# Minibinder mutations against a bacterial cupin domain-containing protein

Target, a bacterial cupin domain-containing protein: MRETCAHGGRGAIRTARVEQVAEQGAANFIDLTVVPPGTSIGVHTHGPTDEEIYIVISGQGRMSLEDEEFDVGPGDVIVNNRCGTHGLENSGSEEIRLVVVEIEAKPLGHIGNSRSRQEAC

Starting binder: RRRRLSSSDFIFDEVDDDADRPVFSFRFKNEENRRRFVRLLAAFANGSMPVDDIADALAAIFRSPGGYGVAIRLPRPARPRRIRFEPDDRRRR

Computed backbone of the complex, before any changes:
Amino acid sequence: MRETCAHGGRGAIRTARVEQVAEQGAANFIDLTVVPPGTSIGVHTHGPTDEEIYIVISGQGRMSLEDEEFDVGPGDVIVNNRCGTHGLENSGSEEIRLVVVEIEAKPLGHIGNSRSRQEAC
Amino acid sequence: RRRRLSSSDFIFDEVDDDADRPVFSFRFKNEENRRRFVRLLAAFANGSMPVDDIADALAAIFRSPGGYGVAIRLPRPARPRRIRFEPDDRRRR
Repeated sequence: MRETCAHGGRGAIRTARVEQVAEQGAANFIDLTVVPPGTSIGVHTHGPTDEEIYIVISGQGRMSLEDEEFDVGPGDVIVNNRCGTHGLENSGSEEIRLVVVEIEAKPLGHIGNSRSRQEAC
Repeated sequence: RRRRLSSSDFIFDEVDDDADRPVFSFRFKNEENRRRFVRLLAAFANGSMPVDDIADALAAIFRSPGGYGVAIRLPRPARPRRIRFEPDDRRRR
């Protein structure tokens, strides 16, 4: 597992990455992530090429998503779109166990040179 | 009533042709690998197995013949969404 201070968040989180998922680009990787009590994934904005799916497996947390905040717990799935802003805080007493799936974002449209449109943030 | 996550609590809908609905799934061509995946997520949830061992076992599933990745369609313009898993019912409806 890797320990890191995620996106300027509080404390260190732990991650084990599985890169062998999907041959055809359905997902770039799957992370098994542990967010200890008093730590966070800092609020940050994704670029235009990647989207993340958070799947809360156990624990309770406070999700920041765009201009909203809400509690999350086991069974919640949060879709963090390209160019989206999000973070996850654990102010509780137990770990949050989270699966993170990163996928490649679809192009916004096709108008001649669609590859140049990936920067639409 | 709040449902506790378990191996039977993970369902991932098949990708829908409706492009305006967010859909994702963990699809497996091999039923044994699907069961292994579900058990590994349960082990992650309850902490019964070292996380590095879970990651290694998942990697082996995805390397094996009949393994499968995640297929996801998100709406455009994308809106942040919170969704909740449904229990796996083997798609017999």

All structures and outcomes here were computed rather than measured, by comparing predicted interfaces between designs.

## The loop near target E51 and binder helix 2

Trial 1 made L74R in a binder loop, where the leucine had rested against the target's E51 and V79. Predicted affinity was higher, and this became the working design. R74 formed a salt bridge with E51, and the binder's S64, G67 and Y68 gained hydrogen bonds around target V21 and Q24, though some hydrophobic contacts elsewhere were lost. A positive charge probably suited the neighbouring carboxylate better than leucine had.

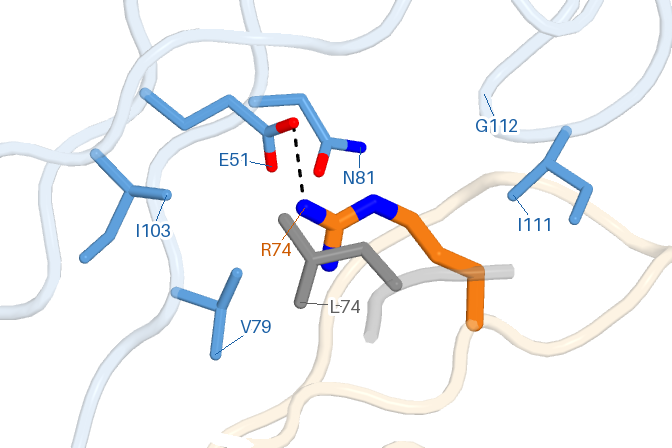
L74R near target E51, V79 and N81, with the old side chain in gray, the new one in orange and target residues in blue. The close-ups each come from a single predicted structure, whose polar contacts are dashed; some don't hold up in repeat predictions, and the text doesn't count them.

Trial 2 combined L58S/A59P/R90Y. In helix 2, L58 had touched the target's V18 and L32, and A59 its Q20; the loop residue R90 had no consistent partner. The variant underperformed badly in silico and could not be placed reliably on the target. Serine removes hydrophobic bulk and proline tends to break helices, so either could have been responsible.

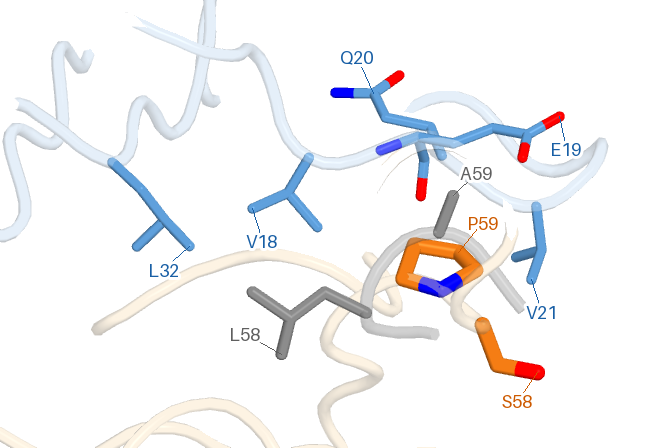
L58S and A59P beside target V18, Q20 and L32.

Trial 3 introduced I54W/F62H/R90V. On helix 2, I54 had lain against target L32, and F62 against Q20, V21 and I30, with its backbone bonded to Q24. R90 lay outside the interface. The changes were predicted to weaken binding sharply, and no dependable binding mode emerged. Tryptophan may have crowded L32, or histidine may have been too polar for the patch around I30.

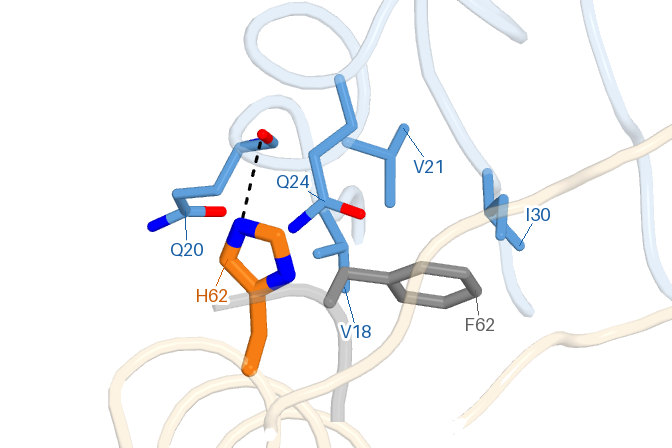
F62H with target Q20, V21, Q24 and I30.

Trial 4 tested V51T in helix 2, where valine had contacted the target's M1 and L32. Predicted affinity was essentially unchanged, and the mutation was not kept. Threonine touched the same residues, suggesting that a similar branched shape was enough here even with a hydroxyl in place of a methyl.

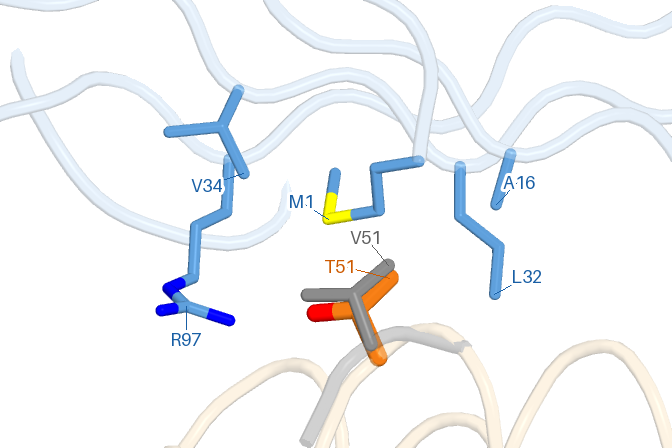
V51T next to target M1 and L32.

## Helix 3 and the patch around target V18 and I30

Trial 5 made P80E/I83N in helix 3, where P80 had touched target L65 and I83 target V77. The pair outperformed the working design in silico and replaced it. Neither new residue held a steady contact. The binder shifted instead, bringing its F24 against target V101 and its Y68 against I30, while A59 and F62 left Q20. The gain may have come from this repositioning and could not be assigned to either mutation.

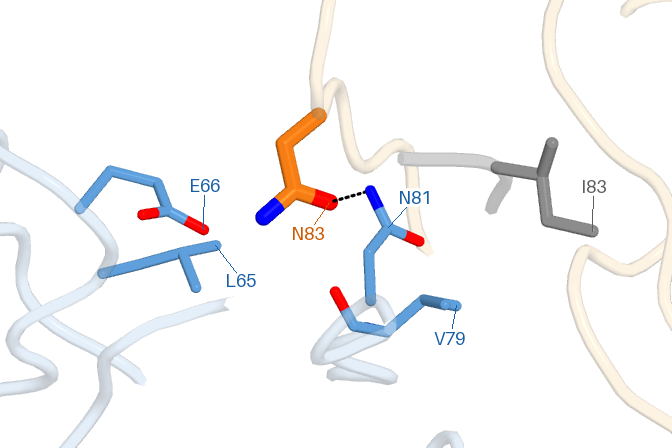
I83N near target L65, E66, V79 and N81, with the old binder laid onto the new pose.

Trial 6 paired F26A/F62Q. F26, on strand 1, had packed against the target's I30 and V101, and F62 against V18, V21 and I30. The variant was expected to be a much weaker binder. A26 made no lasting contact, Q62 hydrogen-bonded to target Q20, and the binder moved, separating its L58 from target L32. The new polar bond apparently could not replace the hydrophobic cover of the two rings.

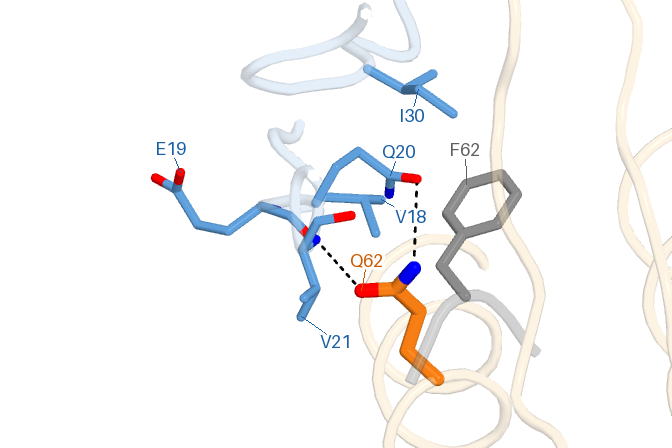
F62Q among target V18, Q20, V21 and I30.

Trial 7 changed only L58V, at the helix 2 leucine that had spanned target V18 and L32. Predicted affinity was lower. Valine still reached V18 but not L32, and in the shifted pose the binder's F62 lost V18 and its Y68 lost I30. The shorter side chain probably left the space between the target's residues underfilled.

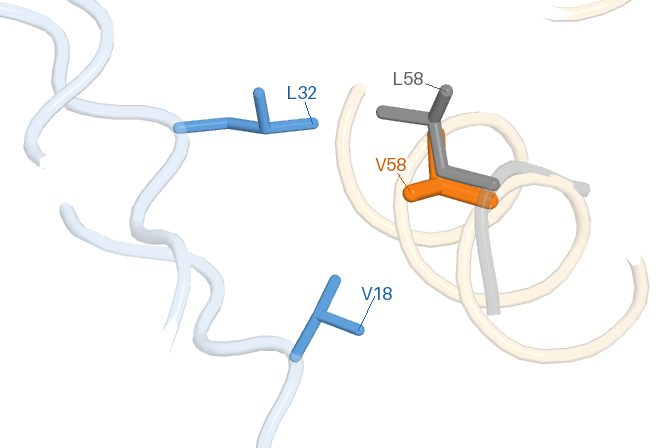
L58V between target V18 and L32.

## Helix 1 and the strands around target I57 and L32

Trial 8 brought together F10L/F12A/A45V. The two loop phenylalanines had no persistent target contacts, while A45, in helix 1, had hydrogen-bonded through its backbone to target S58. Predicted affinity fell steeply, and the complex had no trustworthy pose. Valine, which branches close to the backbone, may have fitted poorly at 45, though the phenylalanines could also have supported the binder's fold.

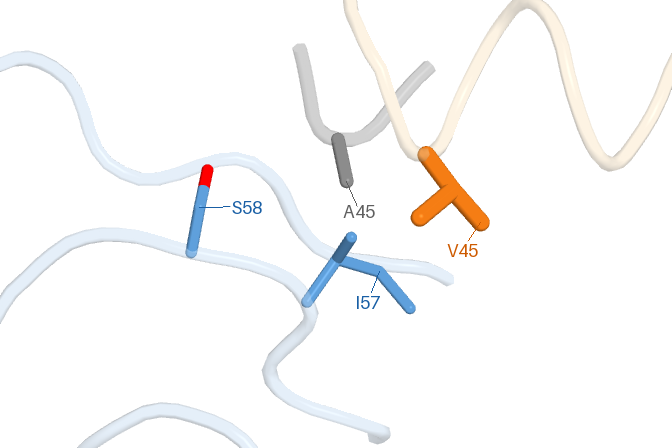
A45V beside target I57 and S58.

Trial 9 tried A45Q/I72V, replacing the alanine bonded to target S58 and a strand 2 isoleucine that had touched target I53. The variant performed about equally in silico, so the working design stayed. In a shifted pose, Q45 lay against target I57 and hydrogen-bonded to its backbone, while V72 only grazed V79 and I103. Position 45 seemed able to take a longer, flexible side chain, although a gain at one site might have hidden a loss at the other.

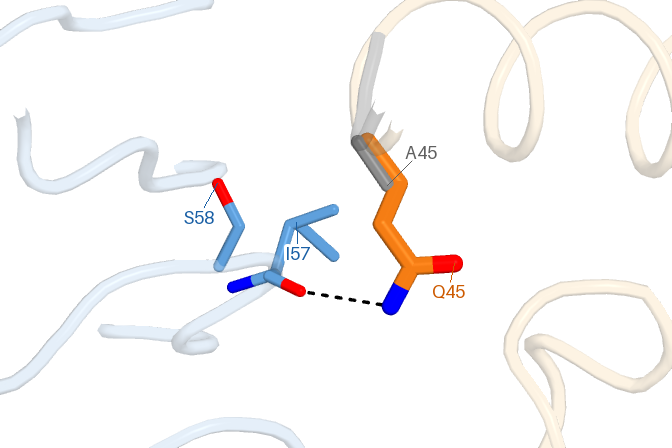
A45Q with target I57 and S58.

Trial 10 made L41V/F44L/I54Q. In helix 1, L41 had just brushed the target's I57 and V99, whereas F44 had nestled among L32, I57, R97, L98 and V99, with a backbone hydrogen bond to R97. I54 had touched target L32. The set was predicted to weaken binding greatly, leaving the binder's placement uncertain. A smaller residue at 44 and a polar one at 54 could each have uncovered the hydrophobic surface around L32.

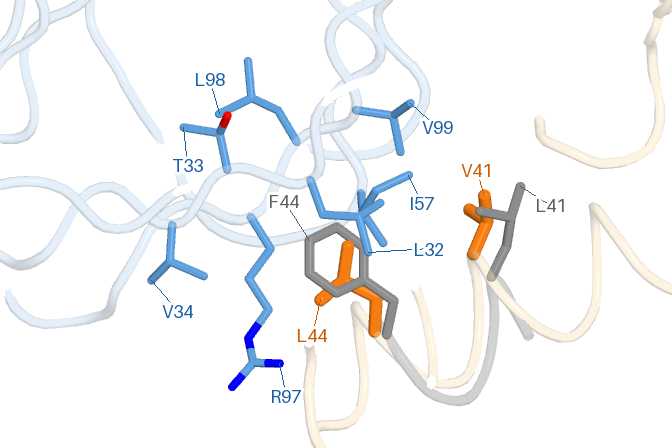
F44L and L41V facing target L32, I57, R97, L98 and V99.

Trial 11 combined F24Y/V51I. F24, on strand 1, had contacted target I53, I55 and V101, and V51 had contacted M1 and L32. This design was expected to be a weaker binder. Y24 kept I53 but otherwise moved to V79 and I103, and I51 left L32 for R14, T15 and A16 while retaining M1. The binder's Y68 also lost target V21 and Q24. Either slightly larger side chain may have nudged the binder out of register.

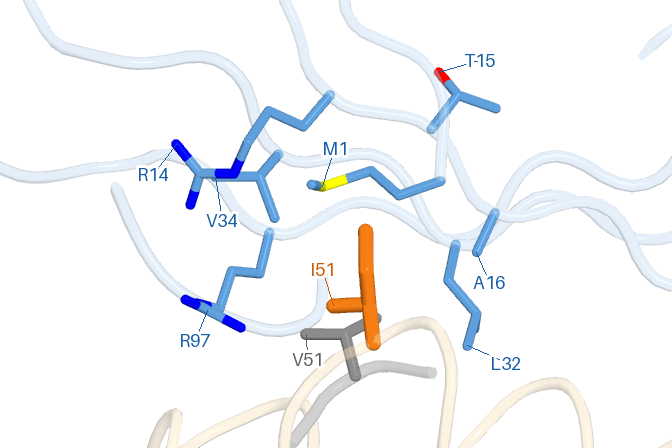
V51I near target M1, R14, T15, A16 and L32.

Trial 12 introduced F12L/F44E, changing a loop residue with no regular partner and the ring set among target L32, I57 and V99. It underperformed by a wide margin in silico, with no convincing pose. Burying a carboxylate among hydrocarbon side chains is costly, which made F44E the likelier cause despite the nearby target R97.

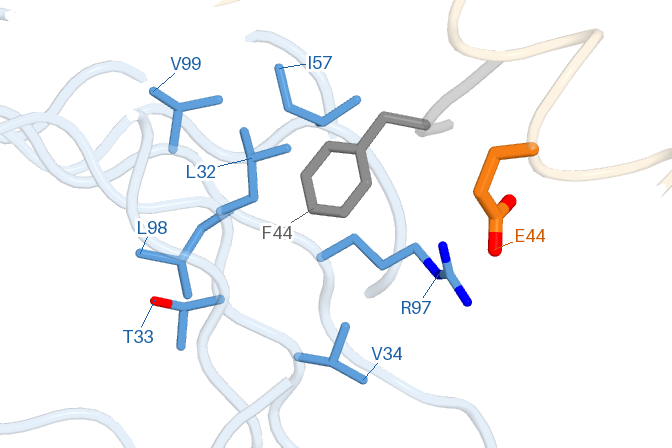
F44E near target L32, I57, R97 and V99, with the variant laid onto the earlier design's pose.

Trial 13 tested F10Y/F44V. F10 had stayed clear of the target, while F44 had occupied the same site by target L32 and V99. Predicted affinity was far lower, and again no reliable complex formed. Valine is hydrophobic but probably too small for that space. Leucine, glutamate and valine at 44 had all accompanied large losses, pointing to a need for the ring, though none was tested alone.

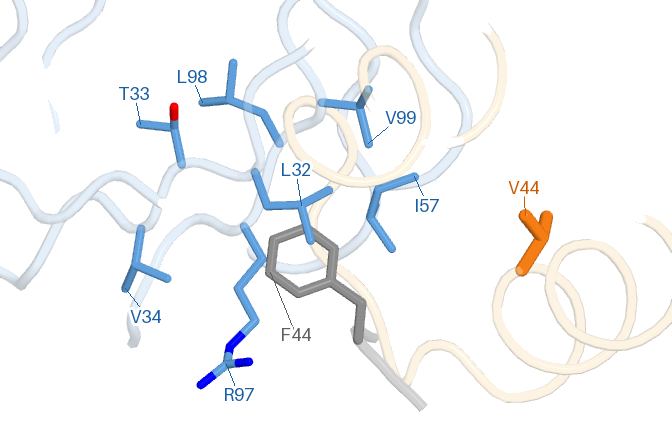
F44V facing target L32, I57 and V99, with the variant laid onto the earlier design's pose.

## The helix contacts at target V18 and S58

Trial 14 placed L58Y alone in helix 2, where leucine had bridged the target's V18 and L32. The mutation was predicted to weaken binding severely, and the binder found no well-defined position. Tyrosine was probably too bulky. Together with the valine and serine variants, this suggested a site closely matched to leucine's size.

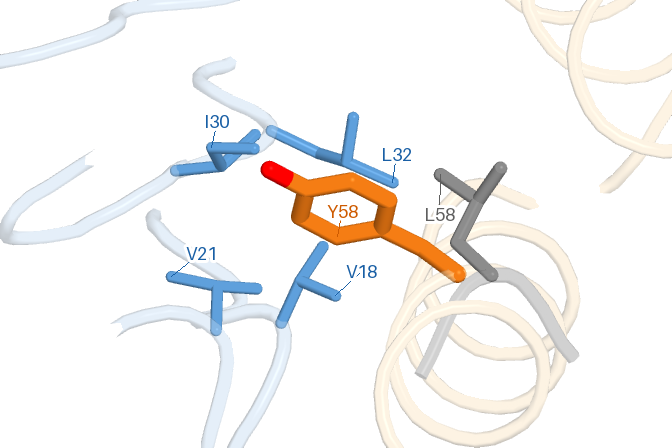
L58Y near target V18, I30 and L32, with the variant laid onto the earlier design's pose.

Trial 15 made A45I, at the helix 1 alanine whose backbone had bonded to target S58. The result was expected to be a far weaker binder and lacked a credible pose. Isoleucine, like valine, branches at the beta carbon, whereas the tolerated glutamine does not. Bulk next to the backbone may therefore have clashed with the target or strained the helix.

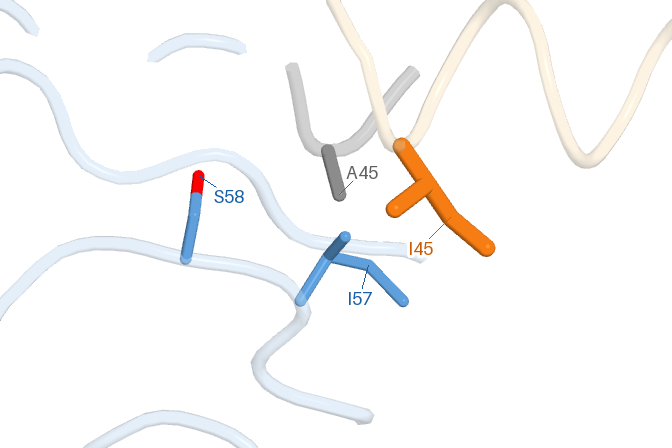
A45I beside target I57 and S58.

## The binder strands and target V21 to A27

Trial 16 paired F12M/Y68R. F12 had no stable contact, but Y68, on strand 2, had packed against the target's V21, Q24 and I30 and hydrogen-bonded to the backbone of V21 and A27. The pair underperformed in silico. As the binder shifted, M12 reached target V77, while R68 held on to nothing. Losing tyrosine's combined packing and hydrogen bonding was the more plausible cause.

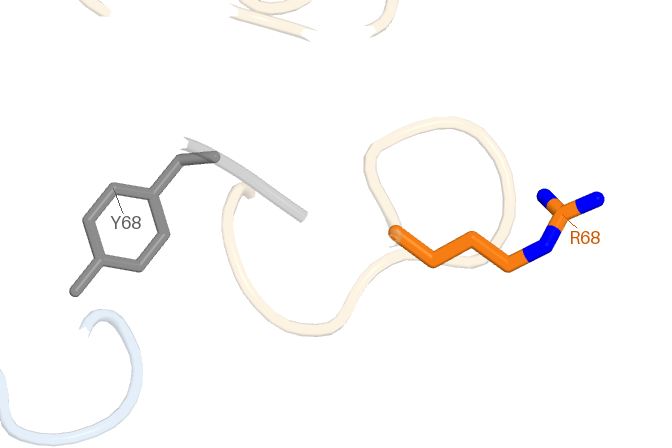
Y68R, with the old binder laid onto the new pose and no target residue close enough to be drawn.

Trial 17 made S7G/V70I/E86R. Only V70, on strand 2, had a steady contact, with target A26; the others sat in loops. The set was predicted to strengthen binding and became the working design. I70 still touched A26, and G7 and R86 remained unengaged. The pose shifted so that the binder's A59, F62 and R63 met target Q20, while Y68 released A27 and I30. The mutated residues' own contacts did not explain the gain.

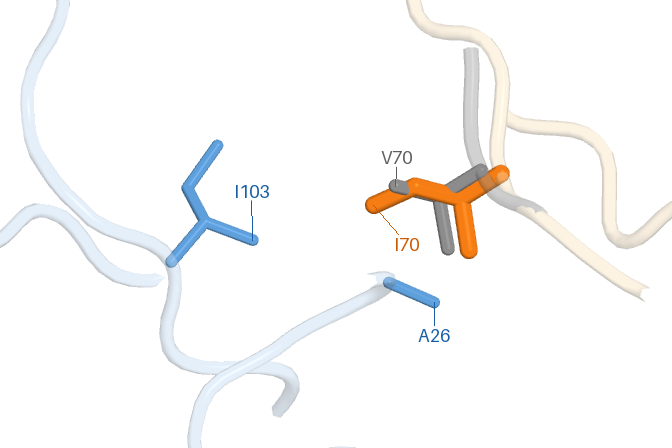
V70I with target A26 and I103.

Trial 18 tested F26Y on strand 1, where phenylalanine had rested on target I30. Predicted affinity was much lower, so the mutation was dropped. In the altered pose, Y26 lay against target V21 and Q24 and hydrogen-bonded to Q24, while the binder's G66 lost its own bond to Q24 and F24 lost I55. The hydroxyl seemed to have drawn the ring from a hydrophobic site toward a polar partner, disturbing its neighbours.

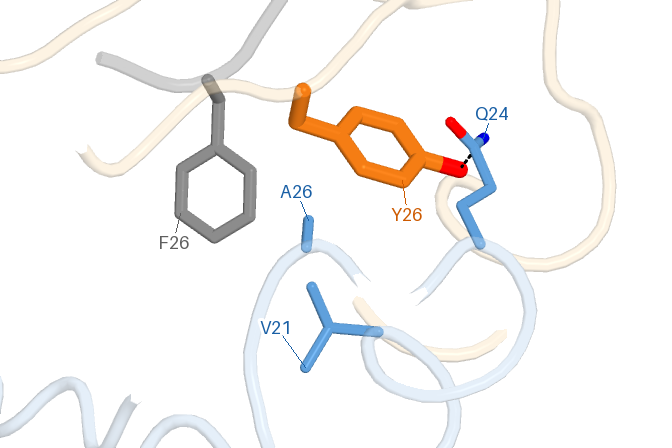
F26Y near target V21, Q24 and A26, with the old binder laid onto the new pose.

## What the target wants from a binder

The best design came from trial 17 and carried S7G/V70I/L74R/P80E/I83N/E86R. Its modelled interface was confident, and it far outperformed the starting binder in silico.

Final binder: RRRRLSGSDFIFDEVDDDADRPVFSFRFKNEENRRRFVRLLAAFANGSMPVDDIADALAAIFRSPGGYGIAIRRPRPARERRNRFRPDDRRRR

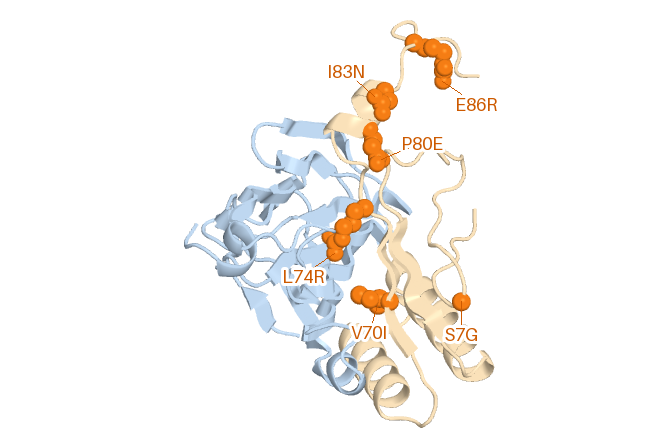
The whole final complex, with the target in pale blue, the binder in pale orange and side chains that differ from the start as orange spheres.

The predictions favored close hydrophobic packing over the target's strands. Binder F44 covered target L32, I57 and V99, F24 covered I53, I55, V77 and V101, and F26 sat on I30. Helix 2 added I54 and L58 against target L32 and F62 against V18, V21 and I30. The evidence for leucine at 58 and for phenylalanine over tyrosine at 26 came from single mutations, while that for F24, F44, I54 and F62 came from combined ones and was less certain.

Around that core, the predictions favored specific polar partners: arginine at binder position 74 for target E51, and probably tyrosine at 68 for the backbone around Q20 and V21. The final model also paired binder R21 with target D76 and D52 with the backbone of M1, though neither was varied. Position 51 accepted valine or threonine, position 45 accepted alanine or, alongside I72V, glutamine, and the original contacts of P80 and I83 appeared dispensable.

The changes to avoid, on these predictions, were beta-branched residues at binder position 45, shrinking or enlarging L58, and smaller or more polar replacements for the core phenylalanines. New hydrogen bonds did not appear to repay the loss of that packing.